Designing a nanobody against an ArsR family transcriptional regulator

The target is an ArsR family transcriptional regulator from Actinomycetota: MMDRDPLSPETEALWRKLWELWQDNDEDDVILDSSRIEEIEDEIPELEGKVRTALAYLQRARYIQYRTGVGEEGLEPIVYDVYEPR

The starting nanobody, numbered sequentially like the target: QVQLVESGGGLVQPGGSLRLSCAASGFTFRILAMAWFRQAPGKEREGVSWLYGKAGYTTYVDSVKDRFTISRHNANNTVYLQMNMLKPEDTAIYYCAAEALNPGGGPPNGFDYWGQGTQVTVSS

Predicted structure:
């Protein structure tokens, strides 16, 4: 495992939340529709309005992989891989 | 060696039904999504329905919602499109497509794997 850039506290909280969701789905895709994003923002208020930016950072820093999928409300992030937190 | 093979197209009257099949083979890397696209004469290819993940999160374009159903049966890597209440405007070549991890593990470039298509014609 290559070293990864350090994360801000709120971005690390997002990474750990995504790990929990992904594990709870038996390592299946986590669909980040508007309802899920609102739930994340409620749990991590520092990320209100910033979840998509934090996802992009997590992917660039090699903590997750996600892509854009077509969902009911338009394009939605789909997280399909999450590196294990320490 | 990666192949997507569609079948089930044909000629049907308005109001009729068809079921398209798409058999995937030769993938040695994870398939992330399967989808159906269609292209009517003189038009751009458009997405019709999508199926994501192992559990099968599905989405449809509005014009086919409640009439078409995408599904996947068992571990045989076959995806179906059940098309009910067909209309003349559904006439098109229907393509199966897949989004998969790149060989060597890089992120996908979208739907890069395509079948040859199957013709669906809805006519009186």
């Amino acid at each position: 495992m290559m070293d990864r850039d350090p994360l801000s506290p709120e971005t690390e909280a997002l990474w750990r939340k995504l790990w929990e969701l992904w594990q709870d789905n038996d390592e299946d895709d986590v669909i980040l529709d508007s309802s899920r994003i609102e739930e994340i923002e409620d749990e991590i208020p520092e990320l209100e309005g910033k979840v998509r930016t934090a996802l992009a950072y997590l992917q660039r820093a090699r903590y997750i992989q996600y892509r854009t999928g077509v969902g009911e409300e338009g394009l939605e992030p789909i997280v399909y891989d999450v590196y294990e937190p320490r | 060696q990666v192949q997507l093979v569609e079948s089930g197209g044909g000629l049907v009257q308005p109001g009729g039904s068809l079921r398209l099949s798409c058999a995937a083979s030769g993938f040695t890397f994870r398939i992330l999504a399967m989808a159906w696209f269609r292209q009517a004469p003189g038009k751009e290819r458009e997405g019709v329905s999508w199926l994501y993940g192992k559990a099968g999160y599905t989405t449809y374009v509005d014009s086919v919602k409640d009439r078409f159903t995408i599904s996947r049966h068992n571990a045989n890597n076959t995806v179906y499109l059940q098309m009910n209440m067909l209309k003349p405007e559904d006439t098109a070549i229907y393509y199966c497509a897949a989004e998969a991890l790149n060989p060597g593990g890089g992120p996908p470039n979208g739907f890069d794997y395509w079948g040859q298509g199957t013709q669906v014609t809805v006519s009186s």

All structures and substitution effects described here are computed predictions, not measurements.

The first design makes Arg30Phe in CDR1 and Tyr52Gln in CDR2 of the starting nanobody, our template. Arg30 forms a salt bridge with target Asp29 and a hydrogen bond to the Tyr80 backbone, while Tyr52 rests against target Gly69 and Ile78 and hydrogen-bonds to the Val70 backbone. With both introduced, the predicted complex is much weaker. No reliable pose emerges, perhaps because a charge pair and an aromatic contact disappear together.

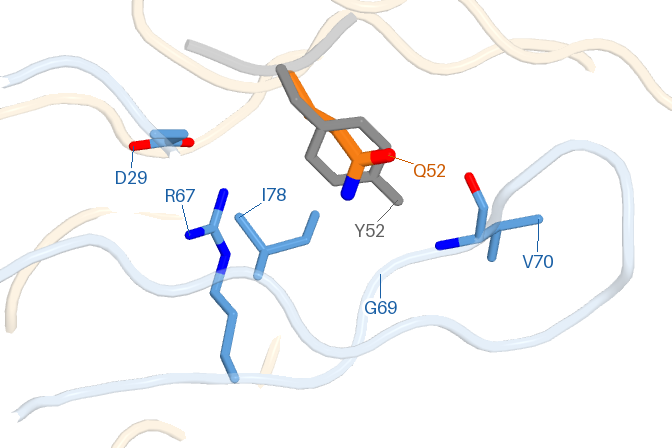
Tyr52Gln near target Gly69, Val70 and Ile78, with the old side chain gray, the new one orange and target residues blue. Each close-up shows one of several predicted models, with close polar atoms joined by dashes; the text goes by what most predictions agree on, which may be fewer bonds.

Gly53Leu and Pro108Arg change a CDR2 glycine that grazes target Asp28 and Asp29, and a CDR3 proline lying against target Arg67 and Tyr80. All told, this variant is predicted to bind far more weakly. Its placement is uncertain, but leucine may crowd the acidic loop, and the new arginine could repel Arg67.

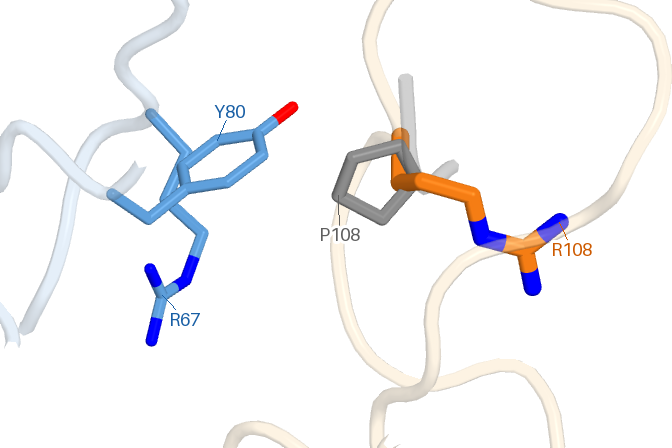
Pro108Arg beside target Arg67 and Tyr80.

Tyr52Glu with Gly53Ile replaces the ring over target Ile78 and the glycine beside the target's aspartates. Put simply, the pair is expected to make the nanobody stick much less tightly. It finds no convincing orientation, plausibly because it brings negative charge and bulk toward an already acidic loop.

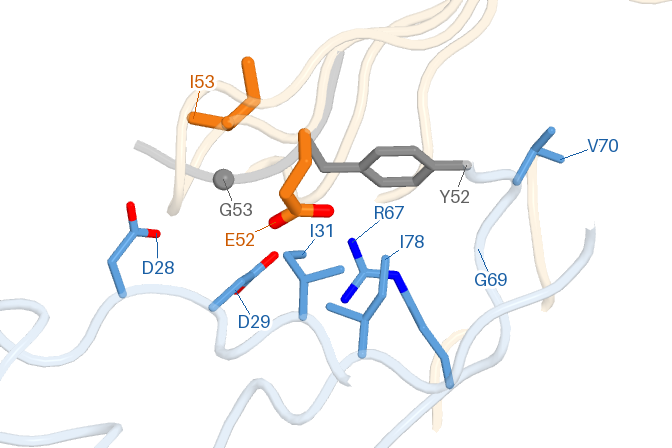
Tyr52Glu and Gly53Ile near target Asp28, Asp29, Gly69 and Ile78.

Next come Thr58Asn and Thr59Gln in CDR2, with Glu99Gly in CDR3. Thr58 has no regular partner, Thr59 leans on target Val70 and Gly71, and Glu99 forms a salt bridge with target Arg67. The binder bearing these underperforms the template in the prediction. It docks differently, with Asn58 and Gln59 making no lasting contact and Gly99 only brushing target Gln65. Losing the salt bridge and the threonine's packing could explain the shift.

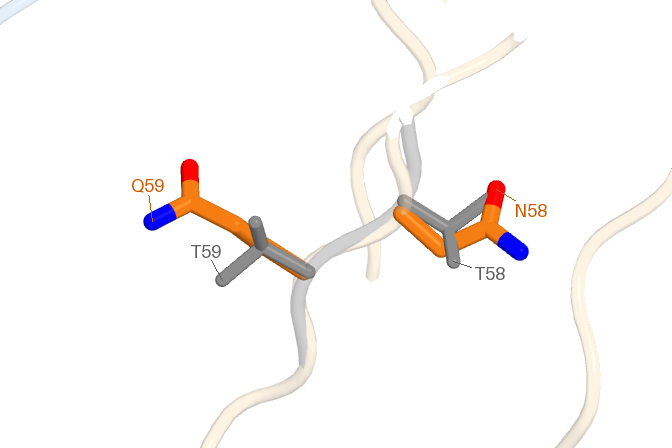
Thr58Asn and Thr59Gln, with no target residue close enough to draw.

Arg30Phe returns with Tyr52Phe and Gly105Ile, touching the salt bridge to target Asp29, the hydrogen bond to target Val70, and a CDR3 glycine that skims target Gln65. Here predicted binding suffers. The pose is unresolved. Phenylalanine keeps the ring at 52 without its hydroxyl, but the accompanying substitutions prevent us from judging the hydroxyl's worth.

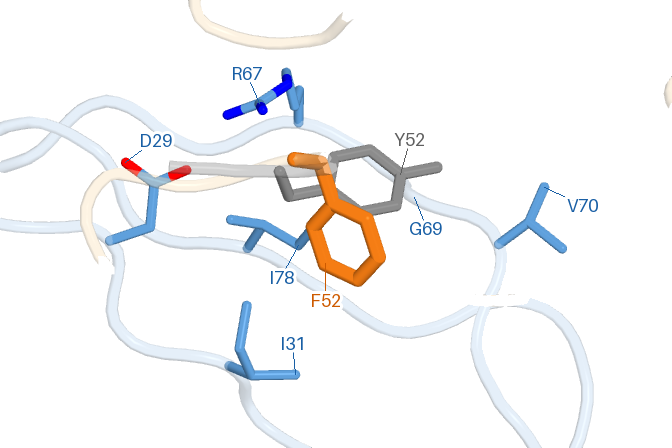
Tyr52Phe near target Gly69, Val70 and Ile78.

Thr58Ala in CDR2 and Ala100Val in CDR3 alter two residues with no consistent target contact. When they are introduced into the template, predicted binding is improved. Neither new residue engages the target, and Arg30 actually loses its salt bridge to target Asp29, so the contacts do not explain the gain. Both substitutions are carried forward in the new template.

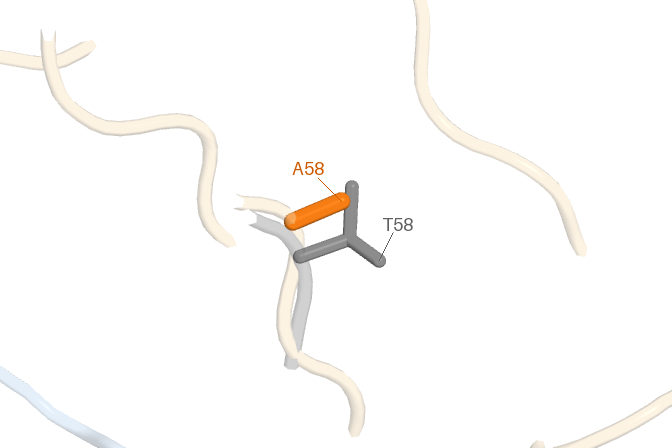
Thr58Ala, with no target residue within drawing range.

Ala33Thr, Tyr52Pro and Gly56Tyr follow. In CDR1, Ala33 just reaches target Arg67; in CDR2, Tyr52 covers target Gly69 and Ile78, while Gly56 has no stable partner. With these in place, the modelled complex is far weaker. It lacks a trustworthy pose. Proline removes the aromatic surface and, along with the loss of a flexible glycine, may distort CDR2.

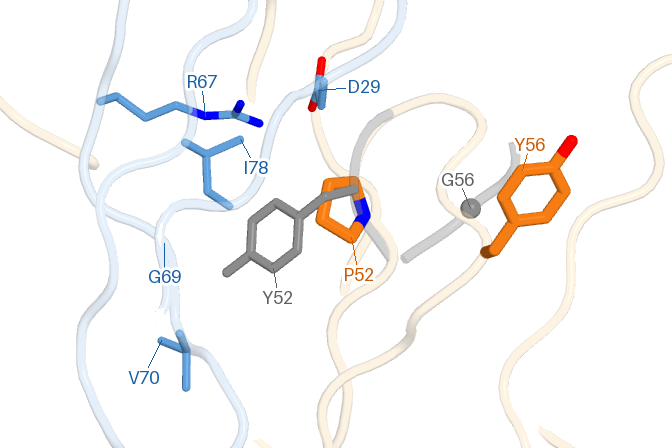
Tyr52Pro and Gly56Tyr, with target Asp29, Gly69, Val70 and Ile78.

Another design combines Phe29Gly and Leu32Phe in CDR1 with Asn109Gly in CDR3. Only Leu32 consistently meets the target, lying against its Tyr80 and hydrogen-bonding through the backbone to its Arg67. Altogether, this variant is predicted to bind more strongly. Phe32 gives up that hydrogen bond but nestles against target Arg67, Ile78 and Tyr80. Arg30 regains target Asp29 and leans on Tyr80, Leu101 picks up target Arg67, and Pro108 loses target Tyr80. The larger ring probably covers this strand surface better, although the two glycines, which make no steady contact, may help by letting the loops adjust. All three join the template.

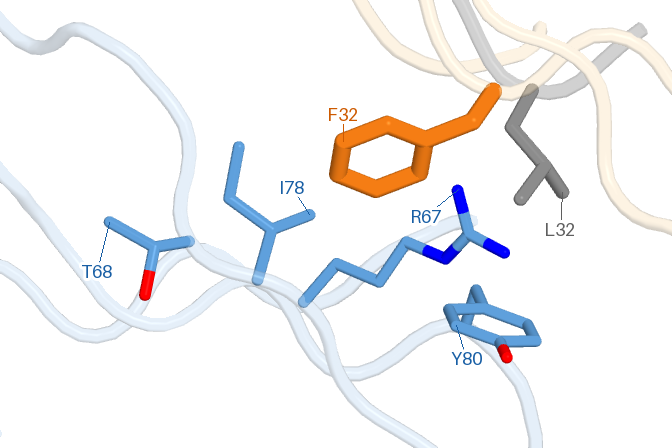
Leu32Phe against target Arg67, Thr68, Ile78 and Tyr80.

Leu101Tyr and Pro108Val change two CDR3 residues that both contact target Arg67, with Leu101 also touching target Tyr80. In short, they should make the binder stick far less tightly, according to the prediction. Tyr101 keeps only Tyr80, and Val108 hardly reaches Arg67, which suggests that the nonpolar cover around that arginine matters.

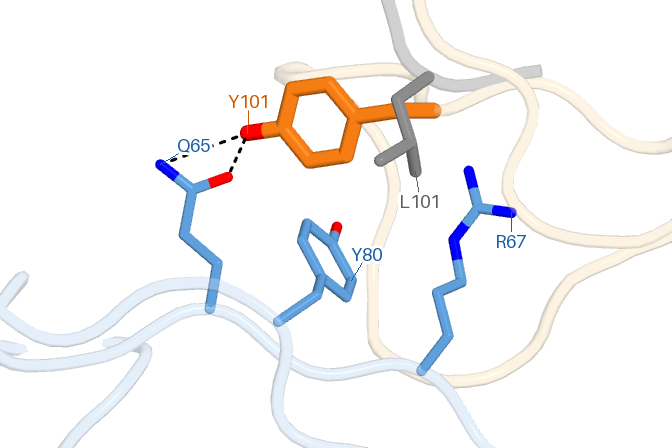
Leu101Tyr near target Gln65, Arg67 and Tyr80.

Phe32Asn, Gly53Ile and Leu101Pro involve all three CDRs. Phe32 and Leu101 share target Arg67 and Tyr80, and the Gly53 backbone now hydrogen-bonds to target Asp29. This binder falls far short of the template in the calculation. No dependable pose is found. Asparagine and proline presumably offer too little nonpolar surface, while isoleucine may obstruct the approach to Asp29.

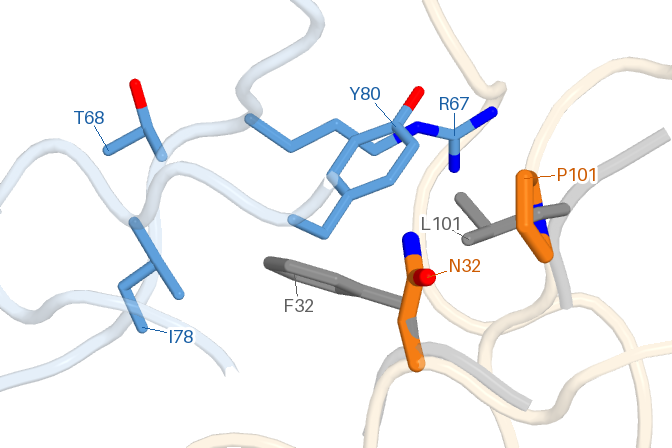
Phe32Asn and Leu101Pro near target Arg67, Ile78 and Tyr80.

Phe32Tyr, Thr59Ser and Pro108Phe alter the ring against target Ile78 and Tyr80, a threonine now hydrogen-bonded to the target's Val70 backbone, and the proline on target Arg67. For this combination, predicted binding suffers badly. The binder cannot be placed with confidence. The first two substitutions are conservative, making the bulky Phe108 a suspect, though an added hydroxyl or a lost methyl could also matter.

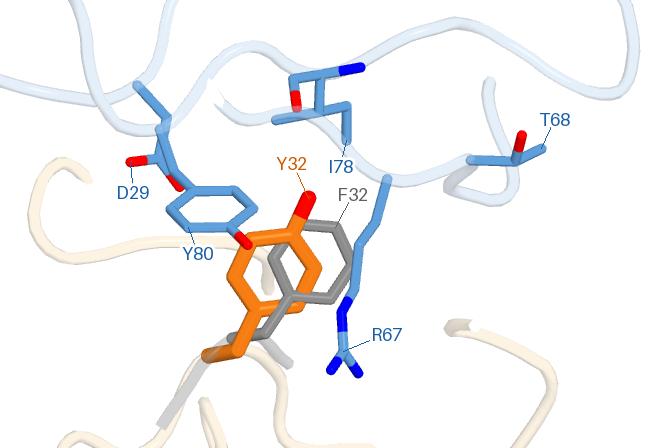
Phe32Tyr near target Arg67, Ile78 and Tyr80.

Lys54Asn, Tyr57Thr and Pro108Gly each shorten a side chain. In CDR2, Lys54 lies along target Asp28 and bonds to it through the backbone, and Tyr57 contacts target Ile31 and hydrogen-bonds to Glu76; Pro108 sits on target Arg67. Introduced into the template, they greatly weaken computed binding. The pose is indeterminate, possibly because the smaller residues cannot reach these partners and a positive charge is lost beside the acidic loop.

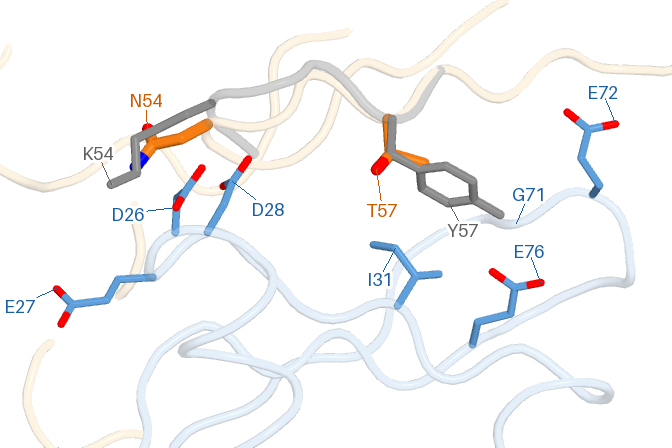
Lys54Asn and Tyr57Thr near target Asp28, Ile31 and Glu76.

Gly29Phe and Phe32Leu restore the original CDR1, alongside Gly109Phe. The glycines have no regular target partners, whereas Phe32 spans target Arg67, Ile78 and Tyr80. With these substitutions the predicted complex is much weaker. No clear pose survives. Since the original CDR1 docked in earlier templates, the phenylalanine at 109 may be adding a problem of its own.

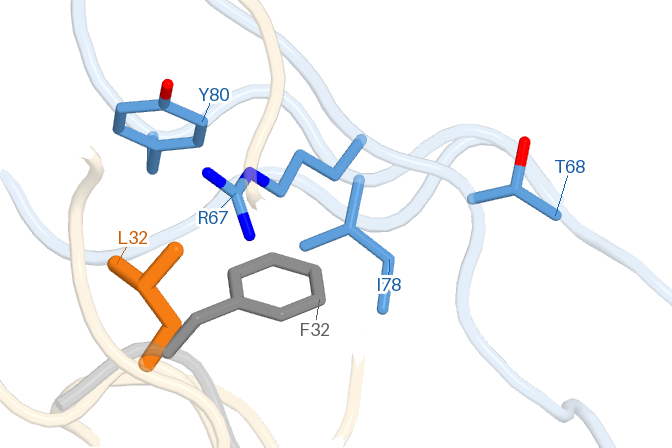
Phe32Leu near target Arg67, Ile78 and Tyr80.

Tyr52Arg and Tyr57Ile replace two CDR2 tyrosines, one on target Gly69 and Ile78, the other on target Ile31 and Glu76. Overall, the variant is expected to bind far more weakly. Its orientation is unsettled, and the likely cost is two flat rings and their hydrogen bonds.

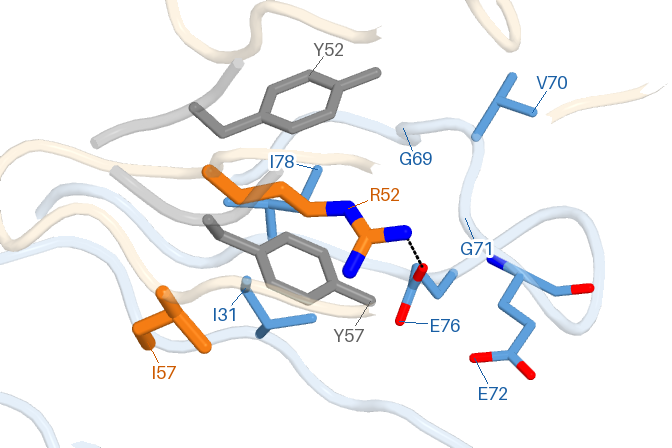
Tyr52Arg and Tyr57Ile near target Ile31, Gly69, Glu76 and Ile78.

Phe32Leu is then paired with Leu101Pro, changing two residues that meet target Arg67 and Tyr80. Put plainly, the nanobody is predicted to stick much less tightly. There is no credible pose to inspect, but both substitutions probably thin the same contact patch, and proline may also reshape CDR3.

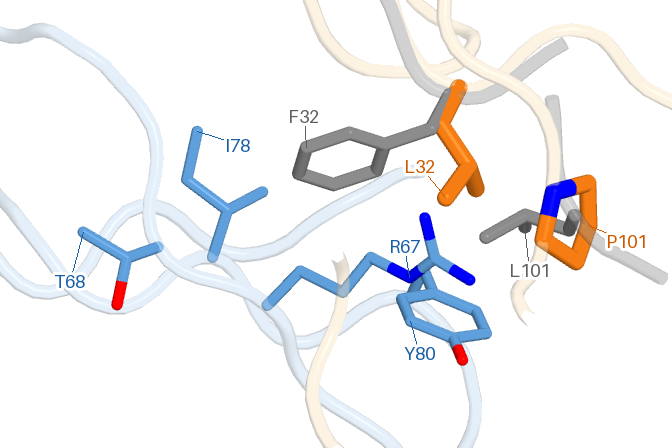
Phe32Leu and Leu101Pro near target Arg67, Ile78 and Tyr80.

Tyr52Thr and Lys54Arg change the tyrosine over target Ile78 and the lysine along target Asp28. The binder bearing them greatly underperforms the template in the prediction. Its position is again uncertain. Arginine preserves the charge, so losing the tyrosine seems the likelier cause, though the two are not separated.

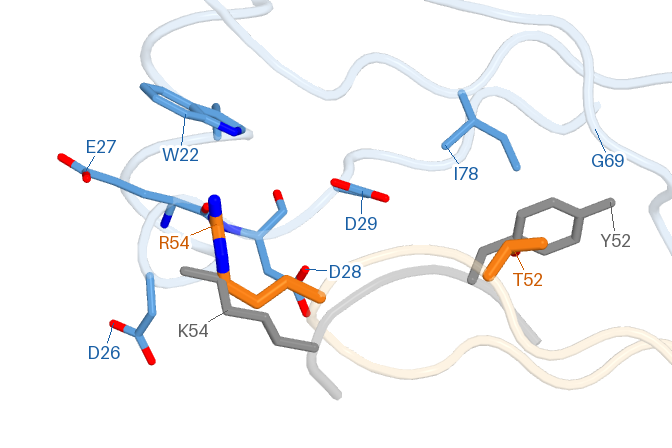
Tyr52Thr and Lys54Arg near target Asp26, Asp28, Gly69 and Ile78.

The best design carries Phe29Gly, Leu32Phe, Thr58Ala, Ala100Val and Asn109Gly. It is predicted to be far better than the start, with a moderately confident interface.

Its sequence is: QVQLVESGGGLVQPGGSLRLSCAASGFTGRIFAMAWFRQAPGKEREGVSWLYGKAGYATYVDSVKDRFTISRHNANNTVYLQMNMLKPEDTAIYYCAAEVLNPGGGPPGGFDYWGQGTQVTVSS

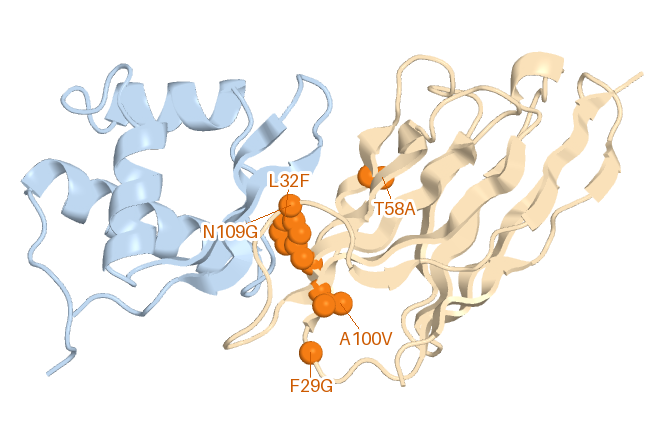
The final complex, with the target pale blue, the binder pale orange and side chains that differ from the start as orange spheres.

The predictions favor nonpolar cover over the target's Arg67, Ile78 and Tyr80, supplied by the binder's Phe32, Leu101 and Pro108, with Glu99 pairing with Arg67. Along target residues 69 to 71, they favor the binder's aromatic Trp50 and Tyr52 and compact Thr59, while Tyr57 reaches target Ile31 and Glu76. The target's acidic loop suits Arg30 opposite Asp29, Lys54 beside Asp28, and backbone hydrogen bonds from binder residues 53 to 55. Framework Lys65 adds a salt bridge to target Glu72.

The predictions disfavor replacing the binder's Tyr52, Leu101 or Pro108, adding bulk at Gly53, or shrinking Phe32. Every design that did so fared worse, but each carried several substitutions, so these cautions rest on combinations and do not establish the cost of any single change.